Substitutions in a nanobody directed at the bacterial mRNA interferase RelE

Target, RelE: MTSSRKPAEPTEYALEFNAQALKEWGKLGSTIQLQFARKLKERLENPRVEADKLRDMPNCYKIKLRSIGYRLVYEVIDSRLVVTVIAVGKRERSKVYGRAANRL

Starting nanobody, numbered sequentially along the chain: QVQLVESGGGMVQPGGSLRLSCAASGFAFMLYHMSWVRRAPGKGPEWVSTIYWDDGSTNYADSVKGRFTISRDNAKNTLYLQMNSLKPEDTALYYCAAHSGRGGPDHWGQGTQVTVSS

Predicted complex (target, then binder):
Amino acid sequence: MTSSRKPAEPTEYALEFNAQALKEWGKLGSTIQLQFARKLKERLENPRVEADKLRDMPNCYKIKLRSIGYRLVYEVIDSRLVVTVIAVGKRERSKVYGRAANRL
Amino acid sequence: QVQLVESGGGMVQPGGSLRLSCAASGFAFMLYHMSWVRRAPGKGPEWVSTIYWDDGSTNYADSVKGRFTISRDNAKNTLYLQMNSLKPEDTALYYCAAHSGRGGPDHWGQGTQVTVSS
């Protein structure tokens, strides 16, 4: 039984990780993971942030940690109410976006 | 593959203590609210406690407040339940559960048996 004592759950979307993205996530340092976690929490409440939509990857969006050059790419799947992390890593000439595109 | 594996259950006399663990793998544990849920013989599931991933705050069912303490270690991907002052009414199969969004848990363990008998 799930608790009914969680009024105002922060998100309607569940979070999933692509298997390769989960491996990439595990390689991040704990400080980087925490920064992405806080931003992901915000995105799970309203995941379609137009300013961060990826042009050539339908329903995909980015989260940037600008000061340290890390990127995370996720896909929004409205039919399942899921946000799936597709790729995460340090920006190296857009390699993270190429990996995400290949995993769709 | 997602796994949640509970351990630490056993038989204990009333007033005793047990510490349950739940080892998680196959998902980003730190991004999940984690709960303990128990199922006593012949009864449906009963929520016990939740620890929230974002601020680490905790909440407990009235029946266990002051006796049970939930905690987590994100570095070890492990959830804990310290159970003190155990009562026969605490006898149940204890499950850990992981929640990423609204609604019910995304993942469940298989449970560990706790038996409190005089």
């Amino acid at each position: 039984m799930t608790s009914s004592r969680k009024p105002a759950e922060p998100t309607e979307y569940a979070l999933e990780f692509n298997a390769q993205a989960l491996k990439e996530w595990g390689k991040l340092g704990s400080t980087i993971q925490l920064q992405f976690a806080r931003k992901l929490k915000e995105r799970l409440e309203n995941p379609r942030v137009e300013a961060d939509k990826l042009r050539d990857m339908p329903n995909c969006y980015k989260i940037k940690l600008r000061s340290i050059g890390y990127r995370l790419v996720y896909e929004v799947i409205d039919s399942r109410l899921v946000v799936t992390v597709i790729a995460v890593g340090k920006r190296e000439r857009s390699k993270v976006y190429g990996r995400a595109a290949n995993r769709l | 593959q997602v796994q949640l594996v509970e351990s630490g259950g056993g038989m204990v006399q009333p007033g005793g203590s047990l510490r349950l663990s739940c080892a998680a793998s196959g998902f980003a544990f730190m991004l999940y609210h984690m709960s303990w849920v128990r199922r006593a013989p012949g009864k449906g599931p009963e929520w016990v406690s939740t620890i929230y991933w974002d601020d680490g705050s905790t909440n407990y069912a009235d029946s266990v407040k002051g006796r049970f303490t939930i905690s987590r270690d994100n570095a070890k991907n492990t959830l804990y339940l310290q159970m003190n002052s155990l009562k026969p009414e605490d006898t149940a199969l204890y499950y850990c559960a992981a929640h990423s969004g609204r609604g019910g848990p995304d993942h469940w363990g298989q449970g560990t048996q706790v038996t409190v008998s005089s």

All structures and binding outcomes described here were computed, and none was measured experimentally.

1. The substitution L31V, in CDR1, lowered predicted affinity, so the starting design was kept. Binder L31 had rested in a hydrophobic patch formed by target strand residues L15 and F17 and helix residues W25 and A37. With valine, the nanobody could not be placed reliably; the shorter side chain may have left this patch underfilled.

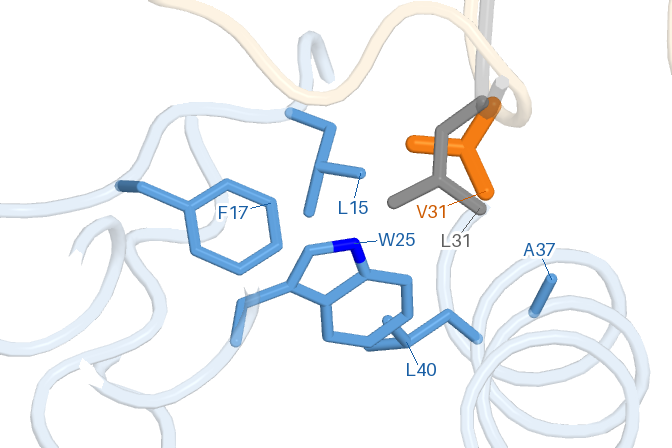
L31V beside target L15, F17, W25 and A37, with the old side chain gray, the new one orange and target residues blue. The close-ups each come from a single predicted structure, whose polar contacts are dashed; the text goes by what most predictions agree on, which may be fewer bonds.

2. P105R, in CDR3, raised predicted affinity and gave the best design so far. The proline had made no consistent target contact, and the arginine only grazed target E16. However, the nanobody shifted on the target, and binder D55 gained a salt bridge to target R5, suggesting an indirect benefit.

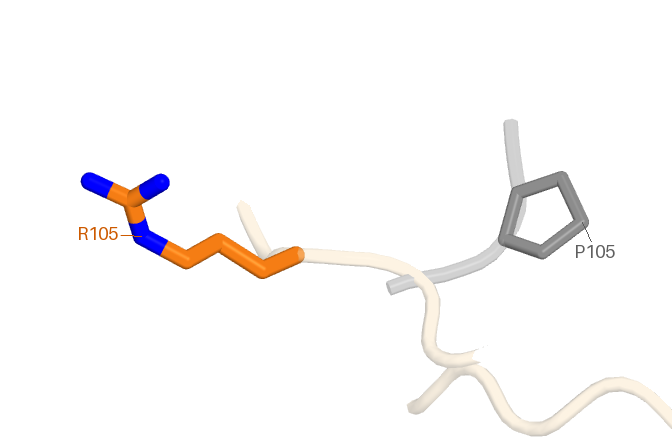
P105R, with the old binder superimposed on the new pose.

3. With H33S in CDR1, predicted binding was essentially unchanged, and the substitution was not retained. Serine gave up the histidine's contact with target P7. Binder W53 lost target L44, while binder D54 lost its salt bridge to target R5 and its backbone hydrogen bond to target K41. A hydrogen bond gained between binder Y32 and the target L15 backbone may have compensated.

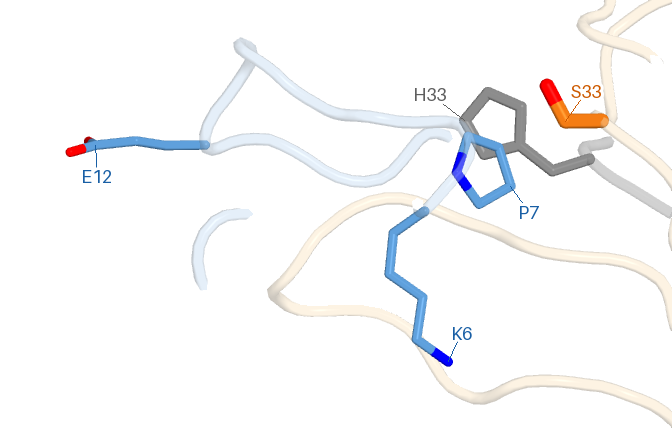
H33S with target K6, P7 and E12.

4. L31I weakened the modelled interaction and was discarded. Isoleucine still met target L15, F17 and A37 but missed W25, perhaps because it branches closer to the backbone than leucine. Elsewhere, binder Y32 gained the target L15 hydrogen bond, binder W53 lost target L44, and binder D54 traded its backbone hydrogen bond to target K41 for a salt bridge.

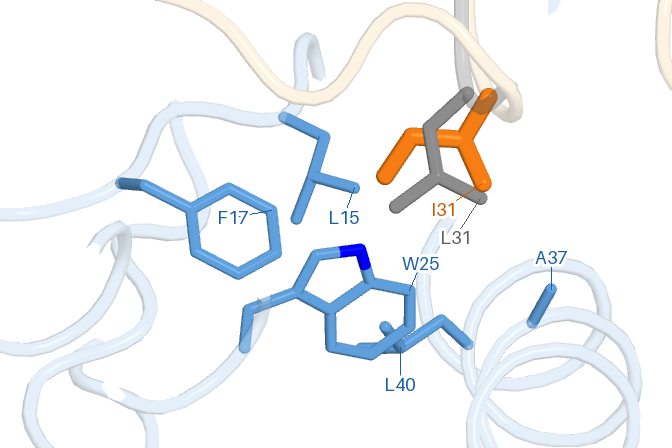
L31I among target L15, F17, W25 and A37.

5. Predicted affinity decreased sharply with G101A, in CDR3, so glycine stayed. It had only brushed target A14, yet the alanine design had no dependable binding orientation. The loop may need the close approach or backbone flexibility that glycine allows.

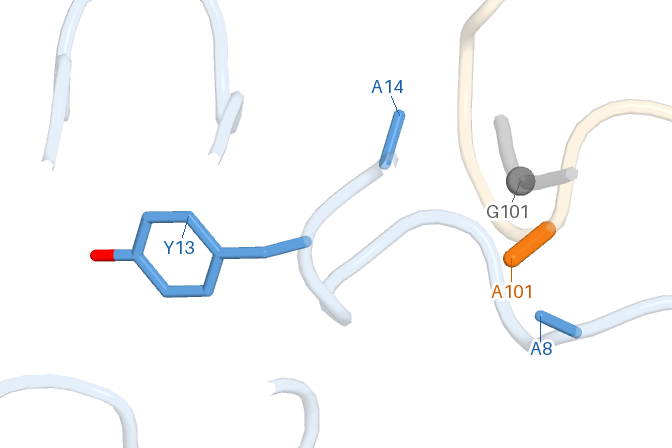
G101A with target A8, Y13 and A14.

6. M30L, in CDR1, was expected to reduce affinity and was set aside. Methionine had lain against target W25 and Q33, whereas leucine contacted Q33 and L34. The longer, flexible methionine probably suited the tryptophan ring, a surface against which sulfur often sits favorably.

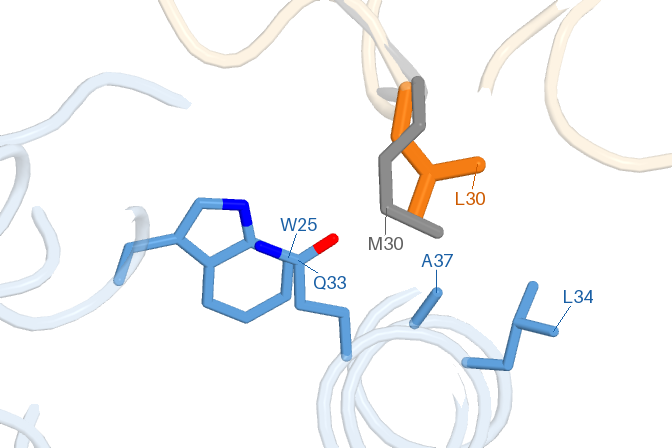
M30L with target W25, Q33, L34 and A37.

7. L31M reduced predicted binding, and leucine remained. Methionine kept target L15 and A37 and reached L40, but lost the aromatic F17 and W25. Hydrophobicity alone therefore seemed insufficient here without a shape that engaged those rings.

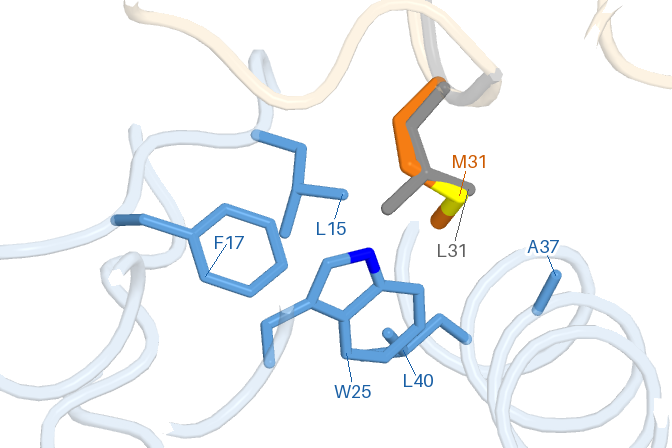
L31M among target L15, F17, W25, A37 and L40.

8. A28E+D54E, spanning CDR1 and CDR2, made the modelled interaction much weaker, and neither was kept. Binder A28 had touched target F17, while binder D54 had engaged target R5 and K41. No reliable complex emerged afterwards. A carboxylate beside the nonpolar F17 ring could have been costly, but the effects of the two substitutions could not be separated.

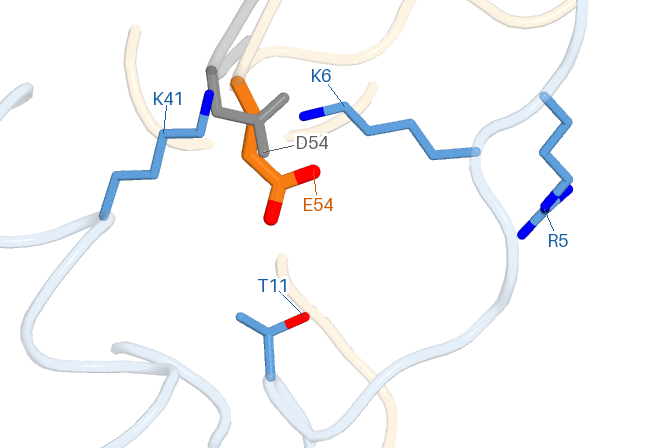
D54E with target R5, K6, T11 and K41.

9. For L31Y, predicted affinity was far lower, leaving the best design so far unaltered. The nanobody had no well-defined placement on the target. Tyrosine's bulky ring and polar hydroxyl presumably fitted poorly where leucine had nestled among target L15, F17, W25 and A37.

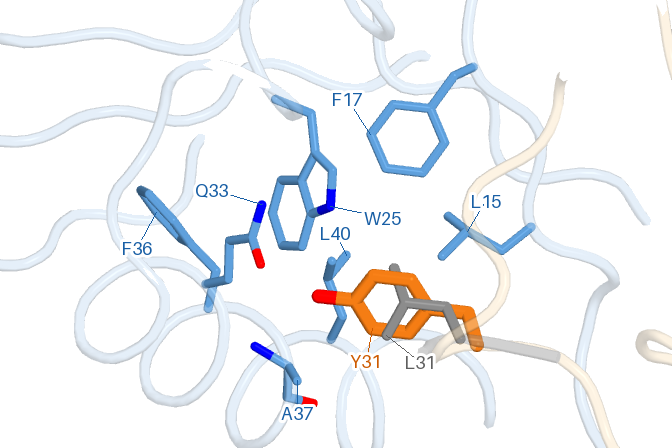
L31Y among target L15, F17, W25, F36 and A37.

10. Y52D+G103F, in CDR2 and CDR3, greatly increased predicted affinity, and both joined P105R in the best design so far. Binder Y52 had leaned on target K6 and hydrogen-bonded to its backbone; aspartate found no lasting partner. Binder G103 had skimmed target A14, R80, L81 and V82, whereas phenylalanine settled against the hydrophobic L81. The nanobody also moved: its Y32 gained a hydrogen bond to the target L15 backbone, and its S100 met target A14. Binder D54 and D55 lost their salt bridges to target R5, and D54 its backbone hydrogen bond to target K41. Closer engagement of the target's strands may explain the gain, although neither substitution was tested alone.

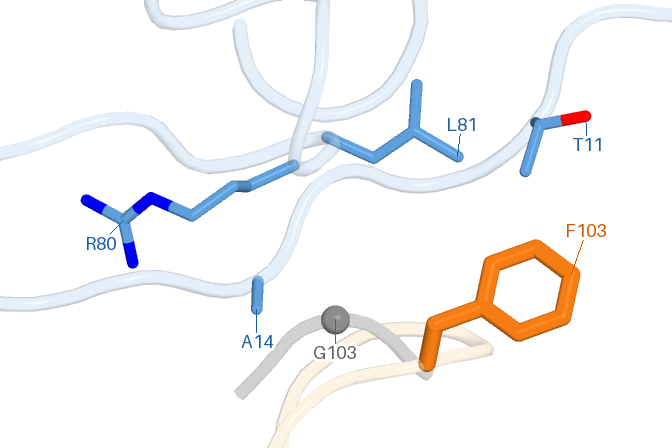
G103F with target T11, A14, R80 and L81.

11. Y32R, in CDR1, strongly reduced predicted binding and was dropped. Tyrosine had hydrogen-bonded to the target L15 backbone, but arginine held no stable contact. Although binder H33 gained target P7, binder S100 lost target A14 and L15, and binder R102 lost its backbone pairing with target E12. The tyrosine thus appeared to help seat CDR3 as well.

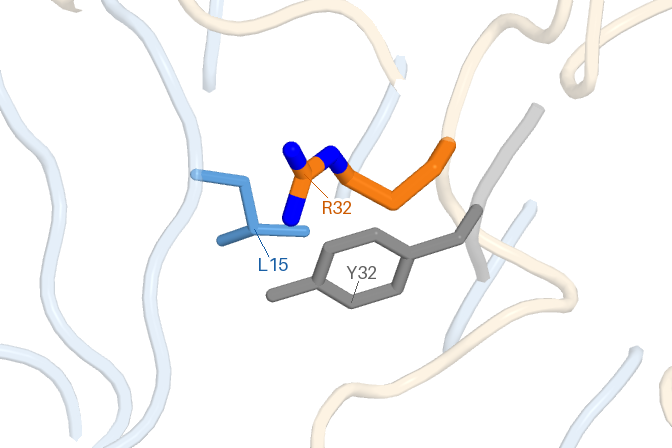
Y32R beside target L15.

12. D54K left predicted affinity about the same and was not adopted. Aspartate had simply rested against target K41. Lysine preserved that contact, added a backbone hydrogen bond to it, and formed salt bridges with target E12 and E45. The cost of stripping water from these charges may have cancelled their attraction.

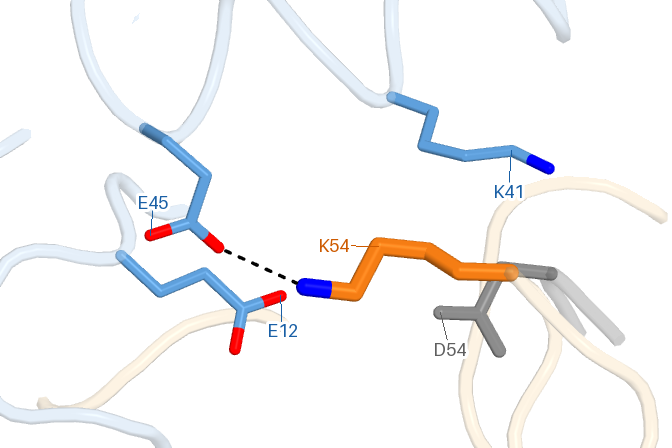
D54K with target E12, K41 and E45.

13. The modelled interaction became much weaker with G101R, and glycine was again retained. It had lightly touched target E12, Y13 and A14, while arginine yielded no trustworthy complex. Together with the alanine result, this suggested little tolerance for a side chain, small or large.

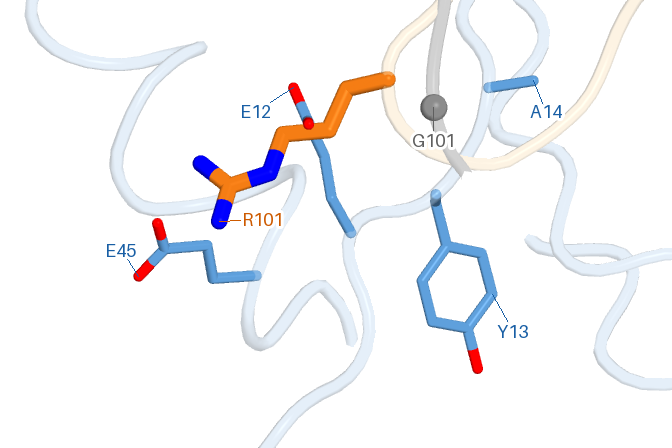
G101R superimposed on the earlier design's pose, with target E12, Y13, A14 and E45.

14. R105S was expected to reduce affinity greatly, so arginine stayed. Binder R105 had no persistent target contact at this stage, yet the serine design could not be positioned with confidence. The contacts did not explain this result.

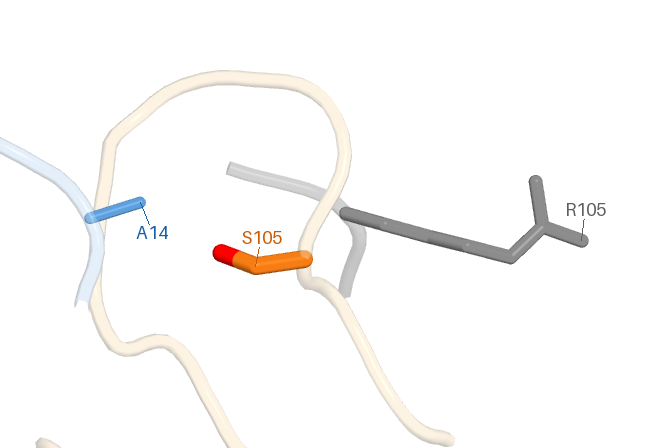
R105S superimposed on the earlier design's pose, with target A14.

15. H33K gave much lower predicted affinity and was rejected. Histidine had made marginal contact with target E12, and lysine, despite its complementary charge, formed no regular contact. The nanobody shifted, its D54 gaining a salt bridge to target K41 and its R102 losing the backbone pairing with target E12. Since serine had been tolerated in an earlier background, the penalty may have reflected lysine's length or charge more than a need for histidine.

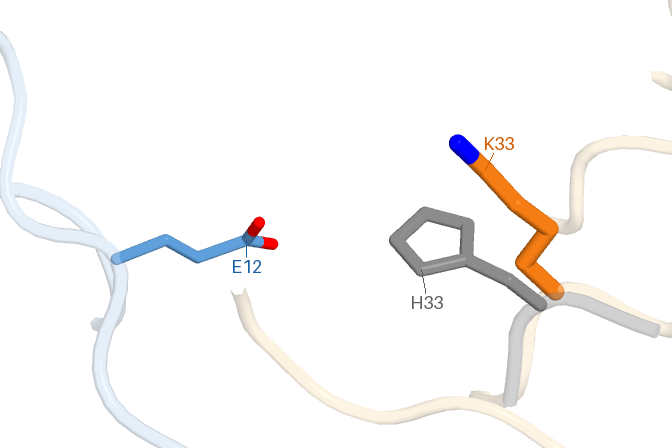
H33K beside target E12.

16. Predicted binding improved with D54F, which was carried into the best design so far. Phenylalanine kept the contact with target K41 and extended it to R38, while binder H99 gained target S4. The ring probably covered the aliphatic stretches of the basic helix residues, which would explain its advantage over both aspartate and lysine.

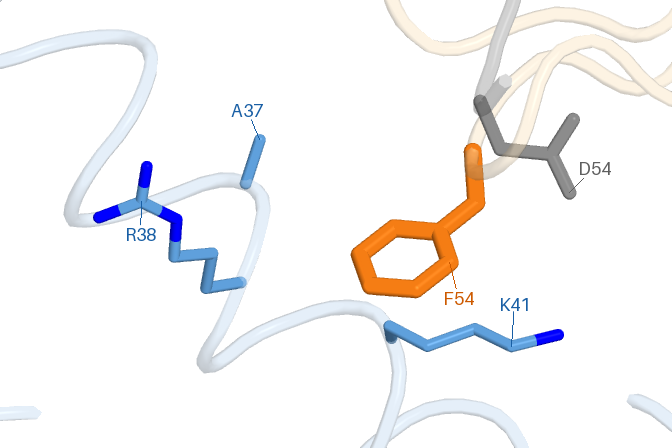
D54F with target A37, R38 and K41.

17. L31Y+W53L decreased predicted affinity steeply, and neither was retained. Binder L31 had occupied the patch around target F17 and W25, and binder W53, in CDR2, had lain across target A37 and K41. The new design had no convincing bound arrangement. Because L31Y alone had already been very damaging, the effect of W53L remained unknown.

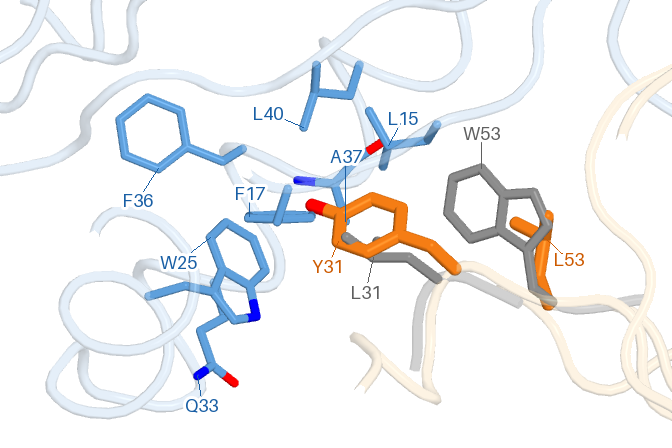
L31Y+W53L with target L15, F17, W25, Q33 and A37.

The best design overall carried Y52D+D54F+G103F+P105R, and its predicted affinity was far higher than that of the starting nanobody, with a confidently modelled interface.

Final nanobody: QVQLVESGGGMVQPGGSLRLSCAASGFAFMLYHMSWVRRAPGKGPEWVSTIDWFDGSTNYADSVKGRFTISRDNAKNTLYLQMNSLKPEDTALYYCAAHSGRFGRDHWGQGTQVTVSS

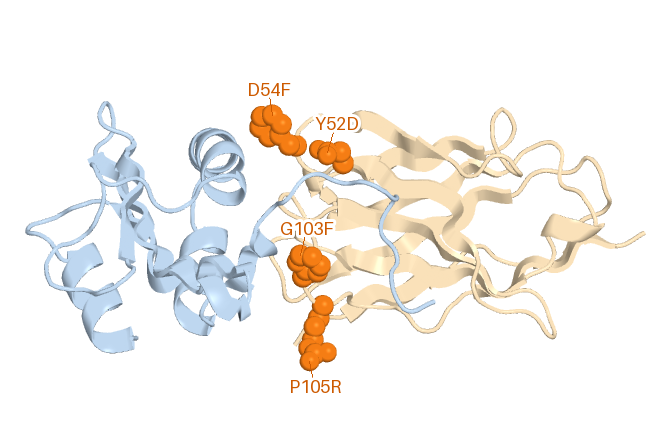
The whole final complex, with the target pale blue, the binder pale orange and side chains that differ from the start as orange spheres.

Against RelE, the predictions favored closely fitted nonpolar side chains. In CDR1, these were leucine at binder position 31 for the target patch of L15, F17, W25 and A37, and methionine at 30 for target W25, with binder A28 alongside target F17. In CDR2, aromatic W53 and F54 covered target A37, R38 and K41, although only F54 was tested alone. Binder F103 against target L81 was favored in combination with D52.

The favored designs also hydrogen-bonded to the target backbone, at L15 through binder Y32 and S100 and at E12 through the backbone of binder R102. Tyrosine at 32, glycine at 101 and arginine at 105 were preferred, the last for reasons the contacts did not reveal. Framework and CDR3 residues additionally held the target's N-terminal loop, including a salt bridge from binder D106 to target R5, but these contacts went largely untested.

The predictions argued against changing the size or branching of binder L31, placing leucine at 30, adding a side chain at 101, or introducing long basic residues at 32 or 33. Extra salt bridges from position 54 brought no predicted gain, whereas an aromatic ring there did.